# Fitting an antibody to an exposed strand of a universal stress protein

This site on a universal stress protein poses a mixed chemical problem. Greasy side chains sit beside acidic ones along an exposed strand, so a binder must cover nonpolar surface without leaving charges or backbone groups buried and unpaired.

Target sequence: MKDILIAVDGSAKTISKGMRLSVAKTLSNVCPDSKILFCQITDKNIIELDIDLFFKYDHLLCGTKADIDLIYSIDDFDHKFLITDNSNIESSENLNVILY

Starting antibody Fv: VH: EVQLVESGAEVKKPGASVKVSCKASGYNFTRGRMHWVRQAPGQRLEWMGWIFPAIEQEKYSQKFQDRVTITRDTSASTAYMELSSLRSEDTAIYYCARSPPVQTPESLSNNHIYLDYWGQGTLVTVSS VL: QSALTQPASVSGSPGQSITISCTGTSSDVEYFDGVSWFQQHPGKAPKLMLYDVSKRPSGVSSRFSGSKSGNTASLTISGLQAEDEADYYCSSSDNYDTVVFGGGTKLTVL

Co-folded model of the target and the binder:
């Protein structure tokens, strides 16, 4: 059993088809019995998202500039994923960046 | 049924510390945030801070940030609030309260925090 | 610092409707769109009556309703009953990050 963090960049106000496809692909690549924390990264904190609502509603994101340092401070996950359209953010040993 | 059960009343001297516990049941403790709110006798509610137990992320009110520490034990589904350097003005009832474990379209149209379940309150009396 | 202003007291007779206001007084009122209301009887914990301006939790009477116009949210209690006598607090979150409470309103039922 794995602990997985899947974070979306909260700077987008509207959830795009590309973002949804990237999240869906990420979900399909994790072990079926994984414990998943699904969230957005905002300018001040991490806010939980419901996966089912994420695929139903377009306006669940804050639209504030994401502070990526928030995700780097998080320990205790086997894998961390960040779904973003910011091409200036690169994957590292502790963070898998997925561009949409 | 969601329940938040707090530890018993405390009597402290000025300069001491107090640690209040809040045991959660009826939901997944790692989801949503746990808040601490106090109320001095006859006074308004004061927000002190929150913890997001899944990742141990905290935020503190500017008023309390130098003296308050909020922690959790996920295996015990319990949040803690510790207030140090107590003064007589800290005599109050201390509540834990949760905000919802997930964002919903209703709350996310404004992306607001609201406190849906509260503990019974813990009276802390600070007297010399 | 954000502040929420409420009248100190309101009163009404059984069967009447009353309204309690909550006004954002800070220049940071951009997040005032989501307001919660709490009822507190003496010696009891606050109880959530409304969230997100007008949404009622399960078990809260439809006599409690909420609205917002500009920077002012309102809690309306129709069919006032003796048991409605309590303190009422509004609350909002400041910039998705912190929580602020109004000063409270004492409702007296005459």
């Amino acid at each position: 059993m794995k602990d997985i963090l899947i974070a979306v960049d909260g700077s987008a106000k509207t959830i795009s088809k590309g973002m949804r496809l990237s999240v869906a692909k990420t979900l399909s690549n994790v072990c079926p019995d994984s414990k998943i924390l699904f969230c957005q990264i905002t300018d001040k904190n991490i806010i939980e998202l419901d996966i089912d609502l994420f695929f139903k509603y377009d306006h669940l994101l804050c639209g504030t500039k994401a502070d990526i340092d928030l995700i780097y401070s998080i320990d205790d996950f086997d894998h961390k994923f960040l779904i973003t359209d910011n091409s200036n953010i690169e994957s590292s040993e502790n963070l898998n960046v997925i561009l949409y | 049924e969601v329940q938040l059960v707090e530890s018993g009343a405390e009597v402290k001297k000025p300069g001491a510390s107090v640690k209040v516990s809040c045991k959660a049941s009826g939901y997944n403790f790692t989801r949503g945030r746990m808040h601490w709110v106090r109320q001095a006798p006859g006074q308004r509610l004061e927000w002190m801070g929150w913890i997001f137990p899944a990742i141990e992320q905290e935020k503190y009110s500017q008023k309390f940030q130098d003296r308050v520490t909020i922690t959790r034990d996920t295996s015990a589904s319990t949040a803690y609030m510790e207030l140090s350097s107590l003064r007589s003005e800290d005599t109050a009832i201390y509540y834990c309260a949760r905000s919802p474990p997930v964002q919903t379209p209703e709350s996310l149209s404004n992306n607001h925090i609201y406190l849906d379940y509260w503990g019974q309150g813990t009276l802390v009396t600070v007297s010399s | 610092q954000s502040a929420l202003t409420q009248p100190a007291s309101v009163s009404g007779s059984p069967g009447q409707s009353i309204t309690i206001s909550c006004t954002g007084t800070s220049s940071d009122v951009e997040y005032f769109d989501g307001v919660s209301w709490f009822q507190q009887h003496p010696g009891k914990a606050p109880k959530l009556m409304l969230y997100d301006v007008s949404k009622r939790p399960s078990g809260v009477s439809s006599r409690f309703s909420g609205s917002k116009s500009g920077n002012t949210a309102s809690l309306t209690i129709s069919g006032l009953q003796a048991e409605d006598e309590a303190d009422y607090y509004c609350s909002s979150s400041d910039n998705y990050d912190t929580v602020v409470f109004g000063g409270g309103t004492k409702l007296t039922v005459l």

Numbering runs sequentially along each chain, not by an antibody scheme. All structures and binding effects here come from computation, not measurement.

Initially, heavy-chain R31, G32 and R33 in CDR-H1 make polar contacts with target N45, I46 and E48. CDR-H2 and CDR-H3 cover mostly hydrophobic patches, while light-chain Y96 and D97 hydrogen-bond to target N45. Each round applies swaps to the incumbent, the best design so far.

## Heavy-chain Q57→L + P105→A + L108→I

Are these swaps affinity-enhancing, affinity-reducing or neutral? Strongly reducing, by prediction, so the incumbent stays.

In CDR-H3, P105 rests against target L53 and Y57, and L108 against target L60. Heavy-chain Q57 only grazes the target. The variant has no reliably modelled placement, perhaps because shrinking one hydrophobic contact and reshaping another spoils the fit.

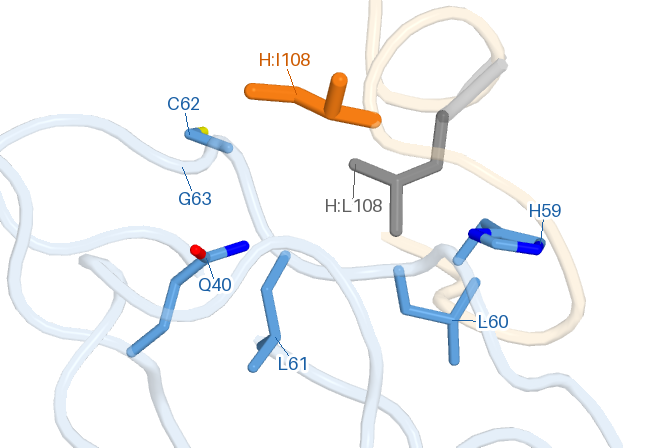
Heavy-chain L108→I is overlaid on the earlier pose near target H59, L60 and L61, with the old side chain gray, the new orange and the target blue. The close-ups each come from a single predicted structure, whose polar contacts are dashed; some don't hold up in repeat predictions, and the text doesn't count them.

## Heavy-chain R33→Y + N111→L

Would dropping this pair mean missing a better binder? No, predicted binding declines steeply.

Heavy-chain R33 hydrogen-bonds to target N45 and the I46 backbone, while heavy-chain N111 brushes target C62. No trustworthy complex emerges after the swaps. Tyrosine may not reproduce arginine's bonds in this arrangement, though the leucine could also be responsible.

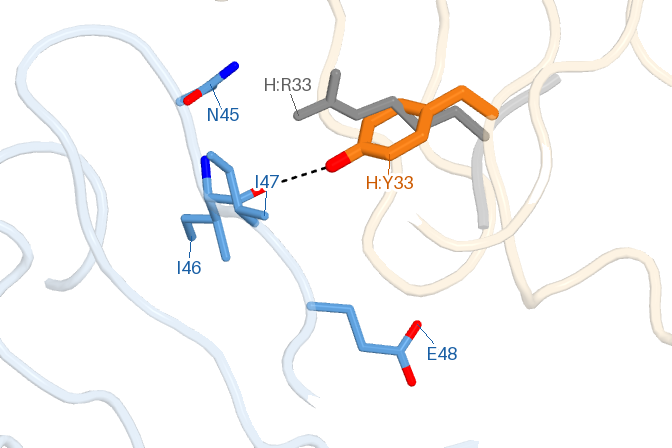
Heavy-chain R33→Y appears beside target N45, I46, I47 and E48.

## Heavy-chain R33→I + I55→V + light-chain N95→E

Is this variant a weaker or stronger partner? Much weaker, the prediction suggests, with no clear docking position.

Isoleucine cannot supply heavy-chain R33's side-chain hydrogen bonds, and valine shortens heavy-chain I55, which nestles among target I46, I74 and F77. Light-chain N95 skims target D43 and K44, so the effect of a negative charge there is ambiguous.

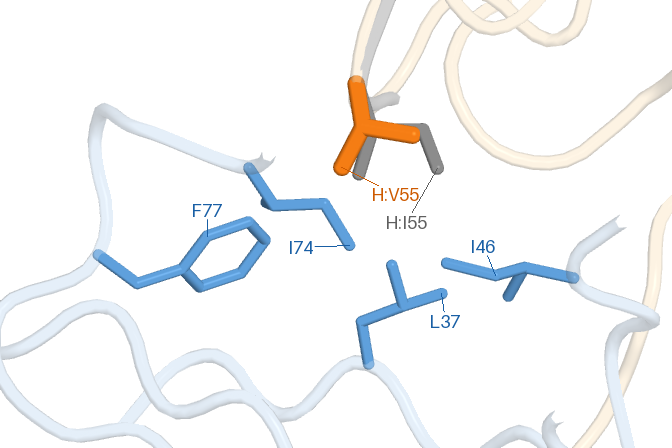
Heavy-chain I55→V is overlaid near target I46, I74 and F77.

## Heavy-chain R31→N + R33→F + light-chain N95→Q

Which way does predicted affinity move? Far downward.

Heavy-chain R31 forms a salt bridge with target E48, which neutral asparagine cannot keep. Phenylalanine lacks heavy-chain R33's donor groups, while the light-chain swap merely lengthens a peripheral amide. Losing both arginines plausibly explains why the variant cannot be placed reliably.

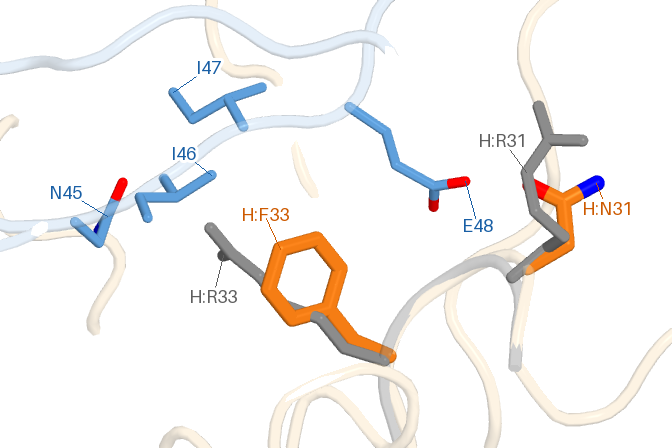
Heavy-chain R31→N + R33→F is overlaid near target N45 through E48.

## Heavy-chain R31→N + light-chain D97→T

Does this pair enhance, reduce or preserve affinity? It greatly reduces computed affinity.

The charge facing target E48 disappears again, along with the CDR-L3 aspartate that lies against target K44 and hydrogen-bonds to target N45. The new contacts are uncertain, and either loss could matter.

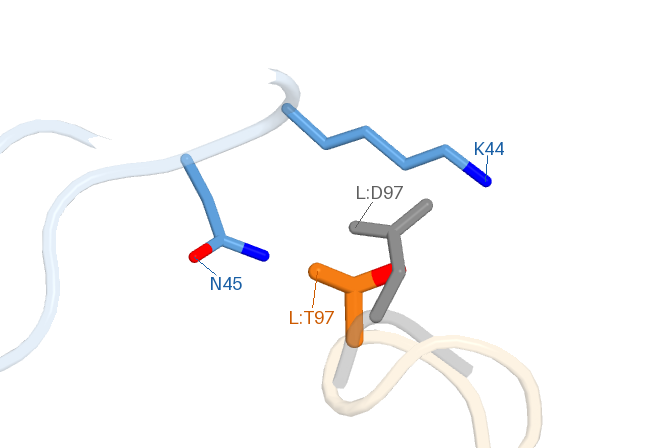
Light-chain D97→T is overlaid near target K44 and N45.

## Heavy-chain G32→K + P101→F + light-chain Y96→F

Would skipping this variant sacrifice a better binder? No, expected binding is far poorer, and its geometry is unresolved.

Heavy-chain G32 bonds to target E48 through its backbone, with heavy-chain P101 close by, so bulky replacements may crowd that spot. Light-chain Y96 contacts target I47 and C62 and makes a backbone bond to target N45, roles phenylalanine could in principle retain.

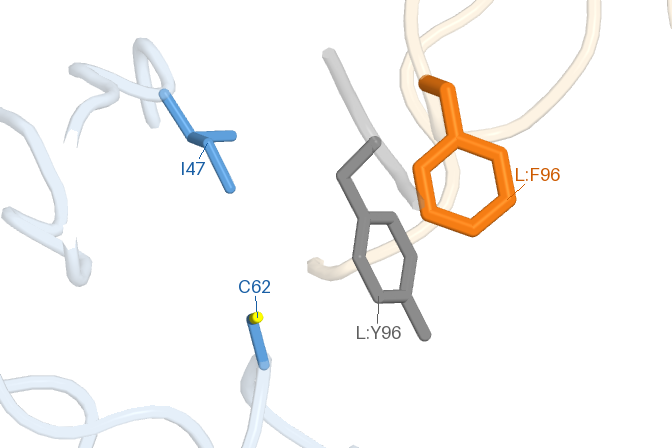
Light-chain Y96→F appears beside target I47 and C62.

## Heavy-chain F52→K + I55→W

Do these swaps make a weaker or stronger partner? A far weaker one, as modelled, without a dependable pose.

In CDR-H2, F52 covers target L37 and E48, and I55 fills the neighbouring hydrophobic patch. Lysine might pair with the glutamate, but it surrenders an aromatic face, and tryptophan may be too large.

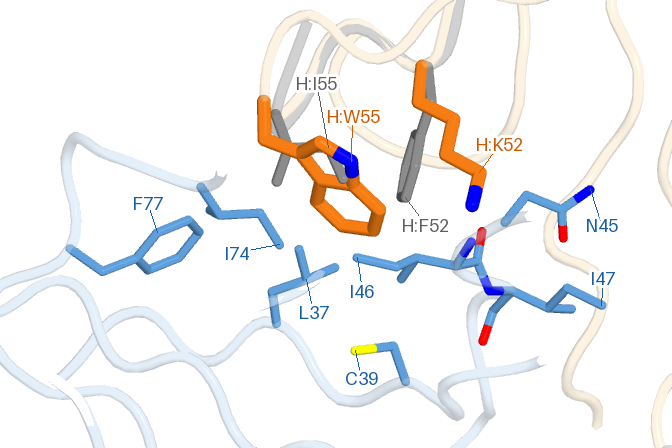
Heavy-chain F52→K + I55→W is overlaid near target L37, I46, I74 and F77.

## Heavy-chain Q57→M + P100→K + light-chain D97→S

Where does computed affinity go? Sharply down, leaving the new interface undefined.

Heavy-chain Q57 only brushes target N45, I46 and L70. Heavy-chain P100 makes no lasting contact, although its ring may shape CDR-H3. Serine may also fall short of light-chain D97's hydrogen-bond partner, target N45.

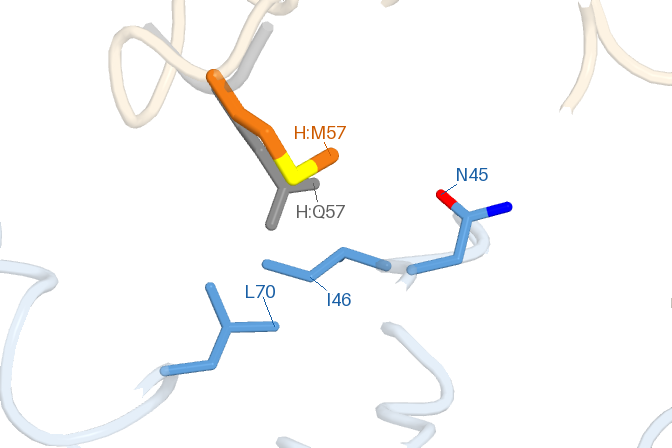
Heavy-chain Q57→M appears beside target N45, I46 and L70.

## Heavy-chain R31→N + L108→H

Is this pair enhancing, reducing or neutral? It strongly reduces predicted affinity, and no convincing complex forms.

Heavy-chain R31's salt bridge is forfeited, and polar histidine replaces the leucine against target L60. Repeated setbacks with R31→N suggest that the charge matters, although that swap never appears alone.

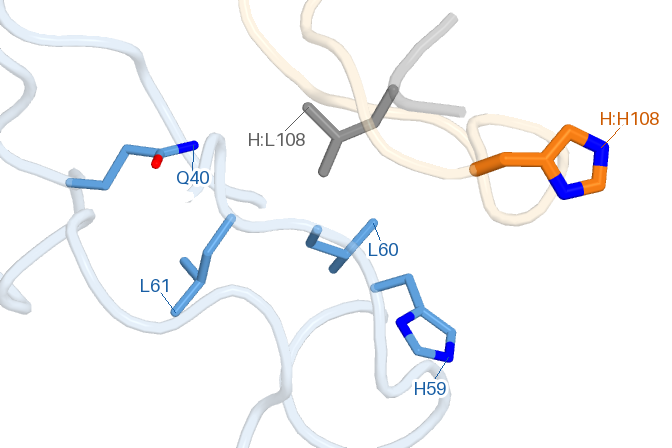
Heavy-chain L108→H is overlaid near target Q40, H59, L60 and L61.

## Heavy-chain R31→E + G32→Y + Q57→L

Would a panel without this variant lack a better binder? No, modelled binding falls heavily, so the starting design remains the incumbent.

The variant's placement is uncertain. Glutamate would probably repel target E48 where arginine attracts it, and tyrosine may obstruct the neighbouring backbone bond. The leucine replaces only a glancing contact.

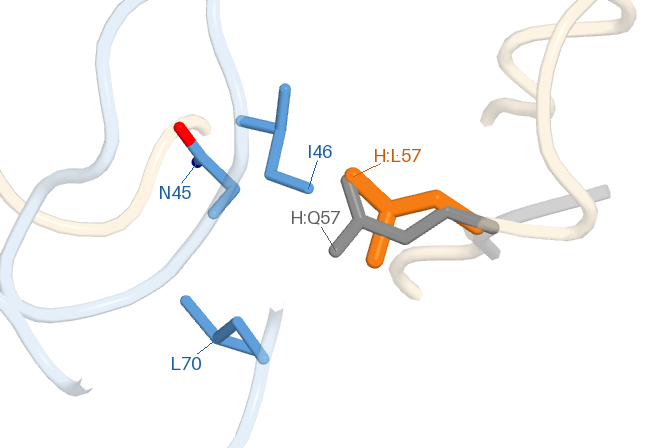
Heavy-chain Q57→L is overlaid near target N45, I46 and L70.

## Heavy-chain Q103→S + S109→D

Is this a weaker or stronger partner? Stronger, by prediction, and it becomes the incumbent.

In CDR-H3, Q103 lay against target I47 and L49, whereas S103 meets target D50. Heavy-chain D109 reaches target L61, where serine had no stable contact.

The antibody also shifts. Heavy-chain R31 gains a salt bridge to target D50, heavy-chain V102 pairs backbones with that residue, and the heavy-chain A54 backbone bonds to target K35. In exchange, heavy-chain R31 and A54 lose their packing against target E48 and L37, respectively, and heavy-chain R33 loses its bond to target N45. The smaller serine may let the loop approach the strand, but neither swap is isolated.

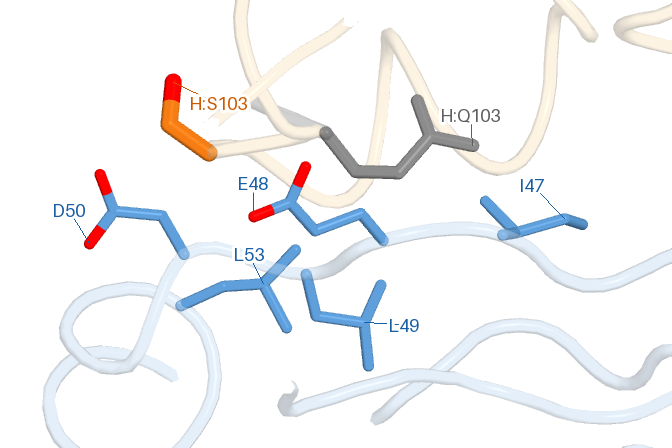
Heavy-chain Q103→S appears beside target I47, L49 and D50.

## Heavy-chain R31→E + P105→G + L108→Q

In which direction does expected affinity move? Steeply downward, with no credible pose.

Heavy-chain R31 now bridges target E48 and D50, so glutamate would face both acids. Glycine removes the ring touching target Y57, and glutamine adds polarity where heavy-chain L108 now meets target Q40, I47 and L49. Any of these could contribute.

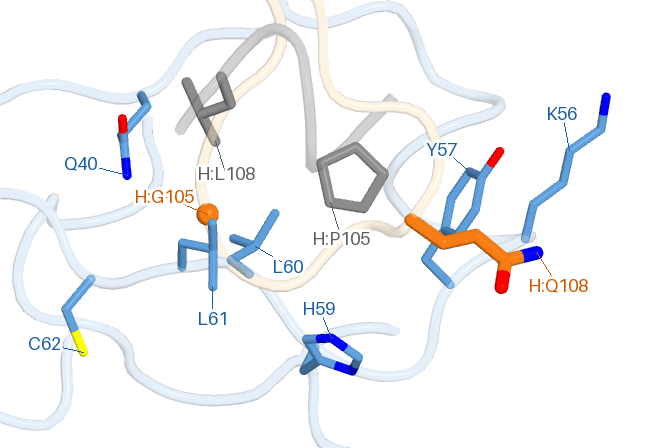
Heavy-chain P105→G + L108→Q is overlaid near target Q40, Y57, H59 and L60.

## Heavy-chain P53→I + E56→G

Are these swaps enhancing, reducing or neutral? They enhance predicted affinity, and both carry forward.

Neither CDR-H2 position holds a contact before or after. Nearby, however, heavy-chain F52 gains target I46, and heavy-chain A54 regains target L37. Removing proline and adding glycine may free the loop to settle onto the hydrophobic patch.

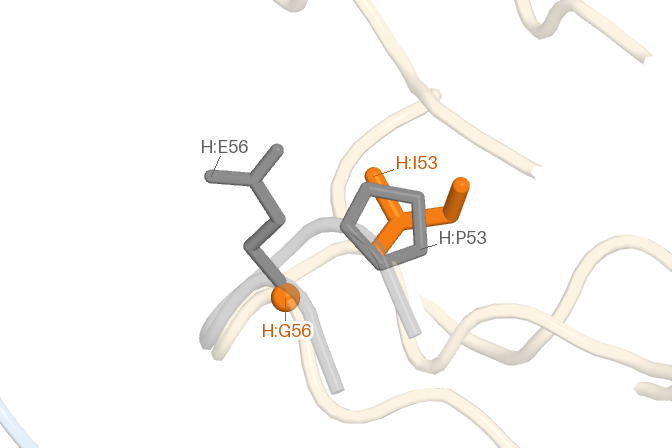
Heavy-chain P53→I + E56→G is shown with no target residue close enough to draw.

## Heavy-chain G32→R + P101→N

Would discarding this pair cost a better binder? No, computed binding is much worse, and the docking is unclear.

Heavy-chain P101 now lies along target E48, L49 and D50, and heavy-chain G32 still bonds to target E48. Arginine may crowd this close approach, while asparagine lacks proline's rigid packing surface.

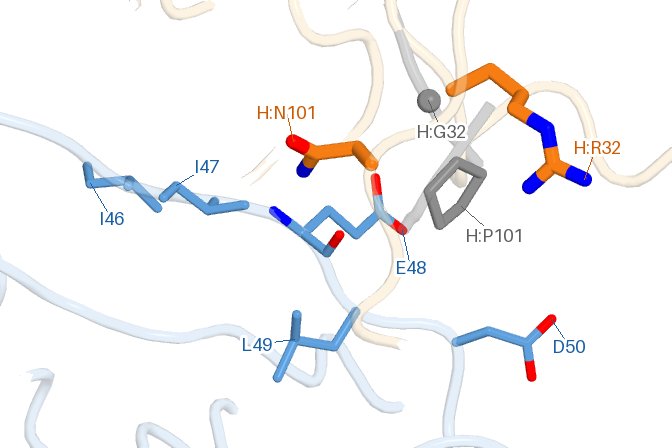
Heavy-chain G32→R + P101→N is overlaid near target E48, L49 and D50.

## Heavy-chain G32→S + I55→L + light-chain Y96→D

Is the resulting partner weaker or stronger? Far weaker in the prediction, with no reliable placement.

Even serine may be too much at heavy-chain position 32, and leucine may fit target I46, I74 and F77 less well than isoleucine. Light-chain Y96 no longer holds a contact, so the contacts cannot explain its swap's contribution.

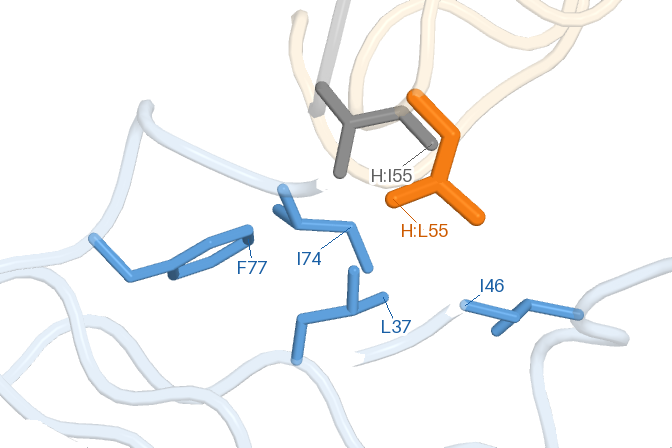
Heavy-chain I55→L appears beside target L37, I46, I74 and F77.

## Heavy-chain R33→Y + Y114→T + light-chain D94→L

Which way does modelled affinity move? Upward, and all three swaps join the incumbent.

Heavy-chain R33 bonded to the target I46 backbone. Tyrosine instead bonds to the target E48 backbone and lies against that residue, while heavy-chain T104 gains target Y57. The other swapped positions make no persistent contact before or after, but may act indirectly.

The same tyrosine accompanied a large predicted loss in round 2. The shifted pose, where arginine had already lost target N45, may suit it better, though the accompanying swaps also differ.

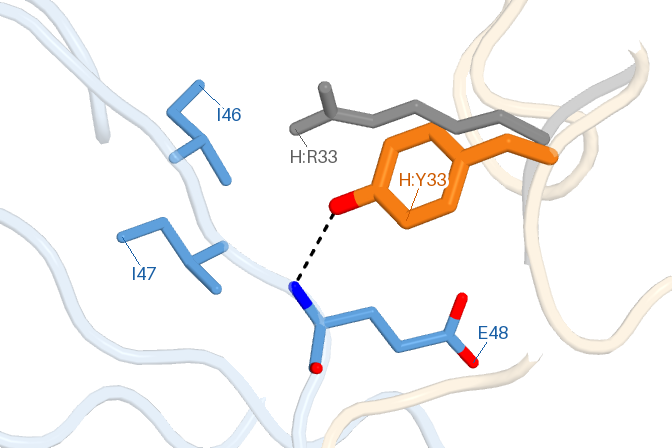
Heavy-chain R33→Y appears beside target I46, I47 and E48.

## Heavy-chain Y33→R + V102→A

Does this pair enhance, reduce or preserve affinity? It reduces predicted affinity, so the incumbent stays.

The restored arginine only grazes target I46, giving up tyrosine's hold on target E48. Heavy-chain A102 keeps the backbone bonds to target E48 and D50, but heavy-chain S103 loses target D50. This supports a role for tyrosine without excluding one for valine.

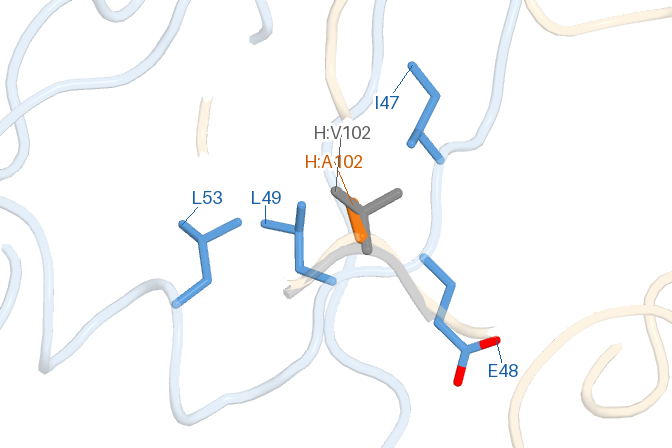
Heavy-chain V102→A appears beside target I47, E48, L49 and L53.

## Heavy-chain Y33→T + I55→V + T104→P

Would leaving this variant out mean missing a better binder? No, expected binding declines greatly.

Threonine loses tyrosine's contacts, valine keeps target I74 and F77 but loses I46, and proline trades target Y57 for L53 and F54. The antibody shifts: heavy-chain Q57 bonds to the target I46 backbone, heavy-chain V102 meets target I47, and light-chain Y96 meets target C62. Meanwhile, heavy-chain P101 loses target L49 and D50, and heavy-chain S103 loses target D50. The scattered gains apparently cannot offset the losses along the strand.

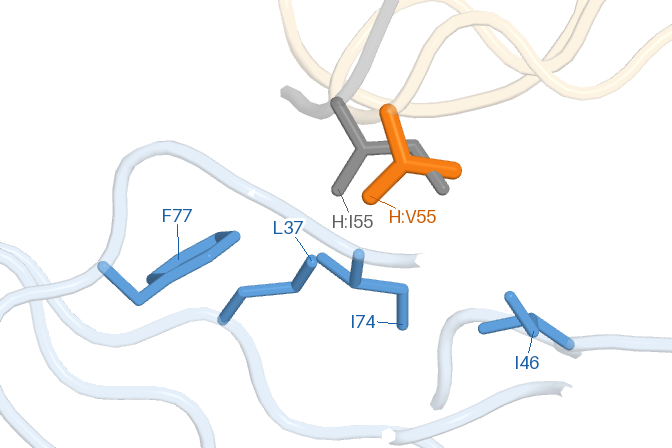
Heavy-chain I55→V appears beside target L37, I46, I74 and F77.

## The design and its lessons

The best design comes from round 16 and is predicted to bind far better than the start. It carries heavy-chain R33→Y + P53→I + E56→G + Q103→S + S109→D + Y114→T and light-chain D94→L.

Final sequence: VH: EVQLVESGAEVKKPGASVKVSCKASGYNFTRGYMHWVRQAPGQRLEWMGWIFIAIGQEKYSQKFQDRVTITRDTSASTAYMELSSLRSEDTAIYYCARSPPVSTPESLDNNHITLDYWGQGTLVTVSS VL: QSALTQPASVSGSPGQSITISCTGTSSDVEYFDGVSWFQQHPGKAPKLMLYDVSKRPSGVSSRFSGSKSGNTASLTISGLQAEDEADYYCSSSLNYDTVVFGGGTKLTVL

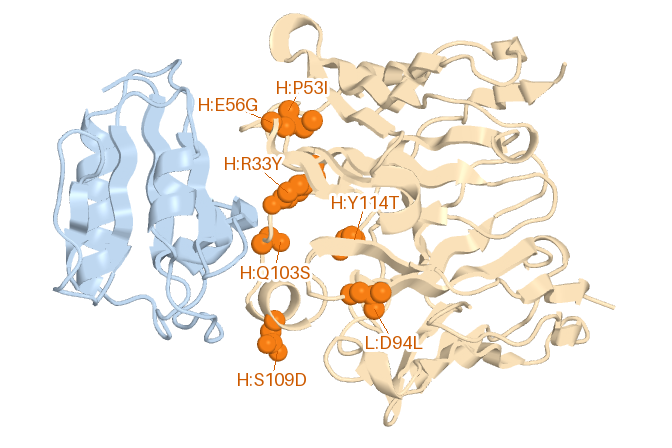
The final complex shows the target in pale blue and the binder in pale orange, with side chains that differ from the start as orange spheres.

The predictions favor a heavy-chain interface centred on target E48 and D50, though grouped swaps make each preference an inference. In CDR-H1, that means positive R31 facing both acids, tiny G32, and Y33 offering a ring and a hydrogen bond in the shifted pose. In CDR-H3, it means rigid P101, backbone pairing at V102 and small S103.

Around this centre, they favor closely fitted packing. Heavy-chain F52, A54 and I55 cover target L37, I46, I74 and F77, perhaps helped by a freer loop. Heavy-chain T104 and P105 meet target Y57, nonpolar heavy-chain L108 covers target I47 and L49, and heavy-chain D109 touches target L61.

On the heavy chain, the predictions argue against neutralising or reversing R31, enlarging G32, replacing the CDR-H3 prolines, or assuming that a similar hydrophobic residue can stand in for I55 or L108.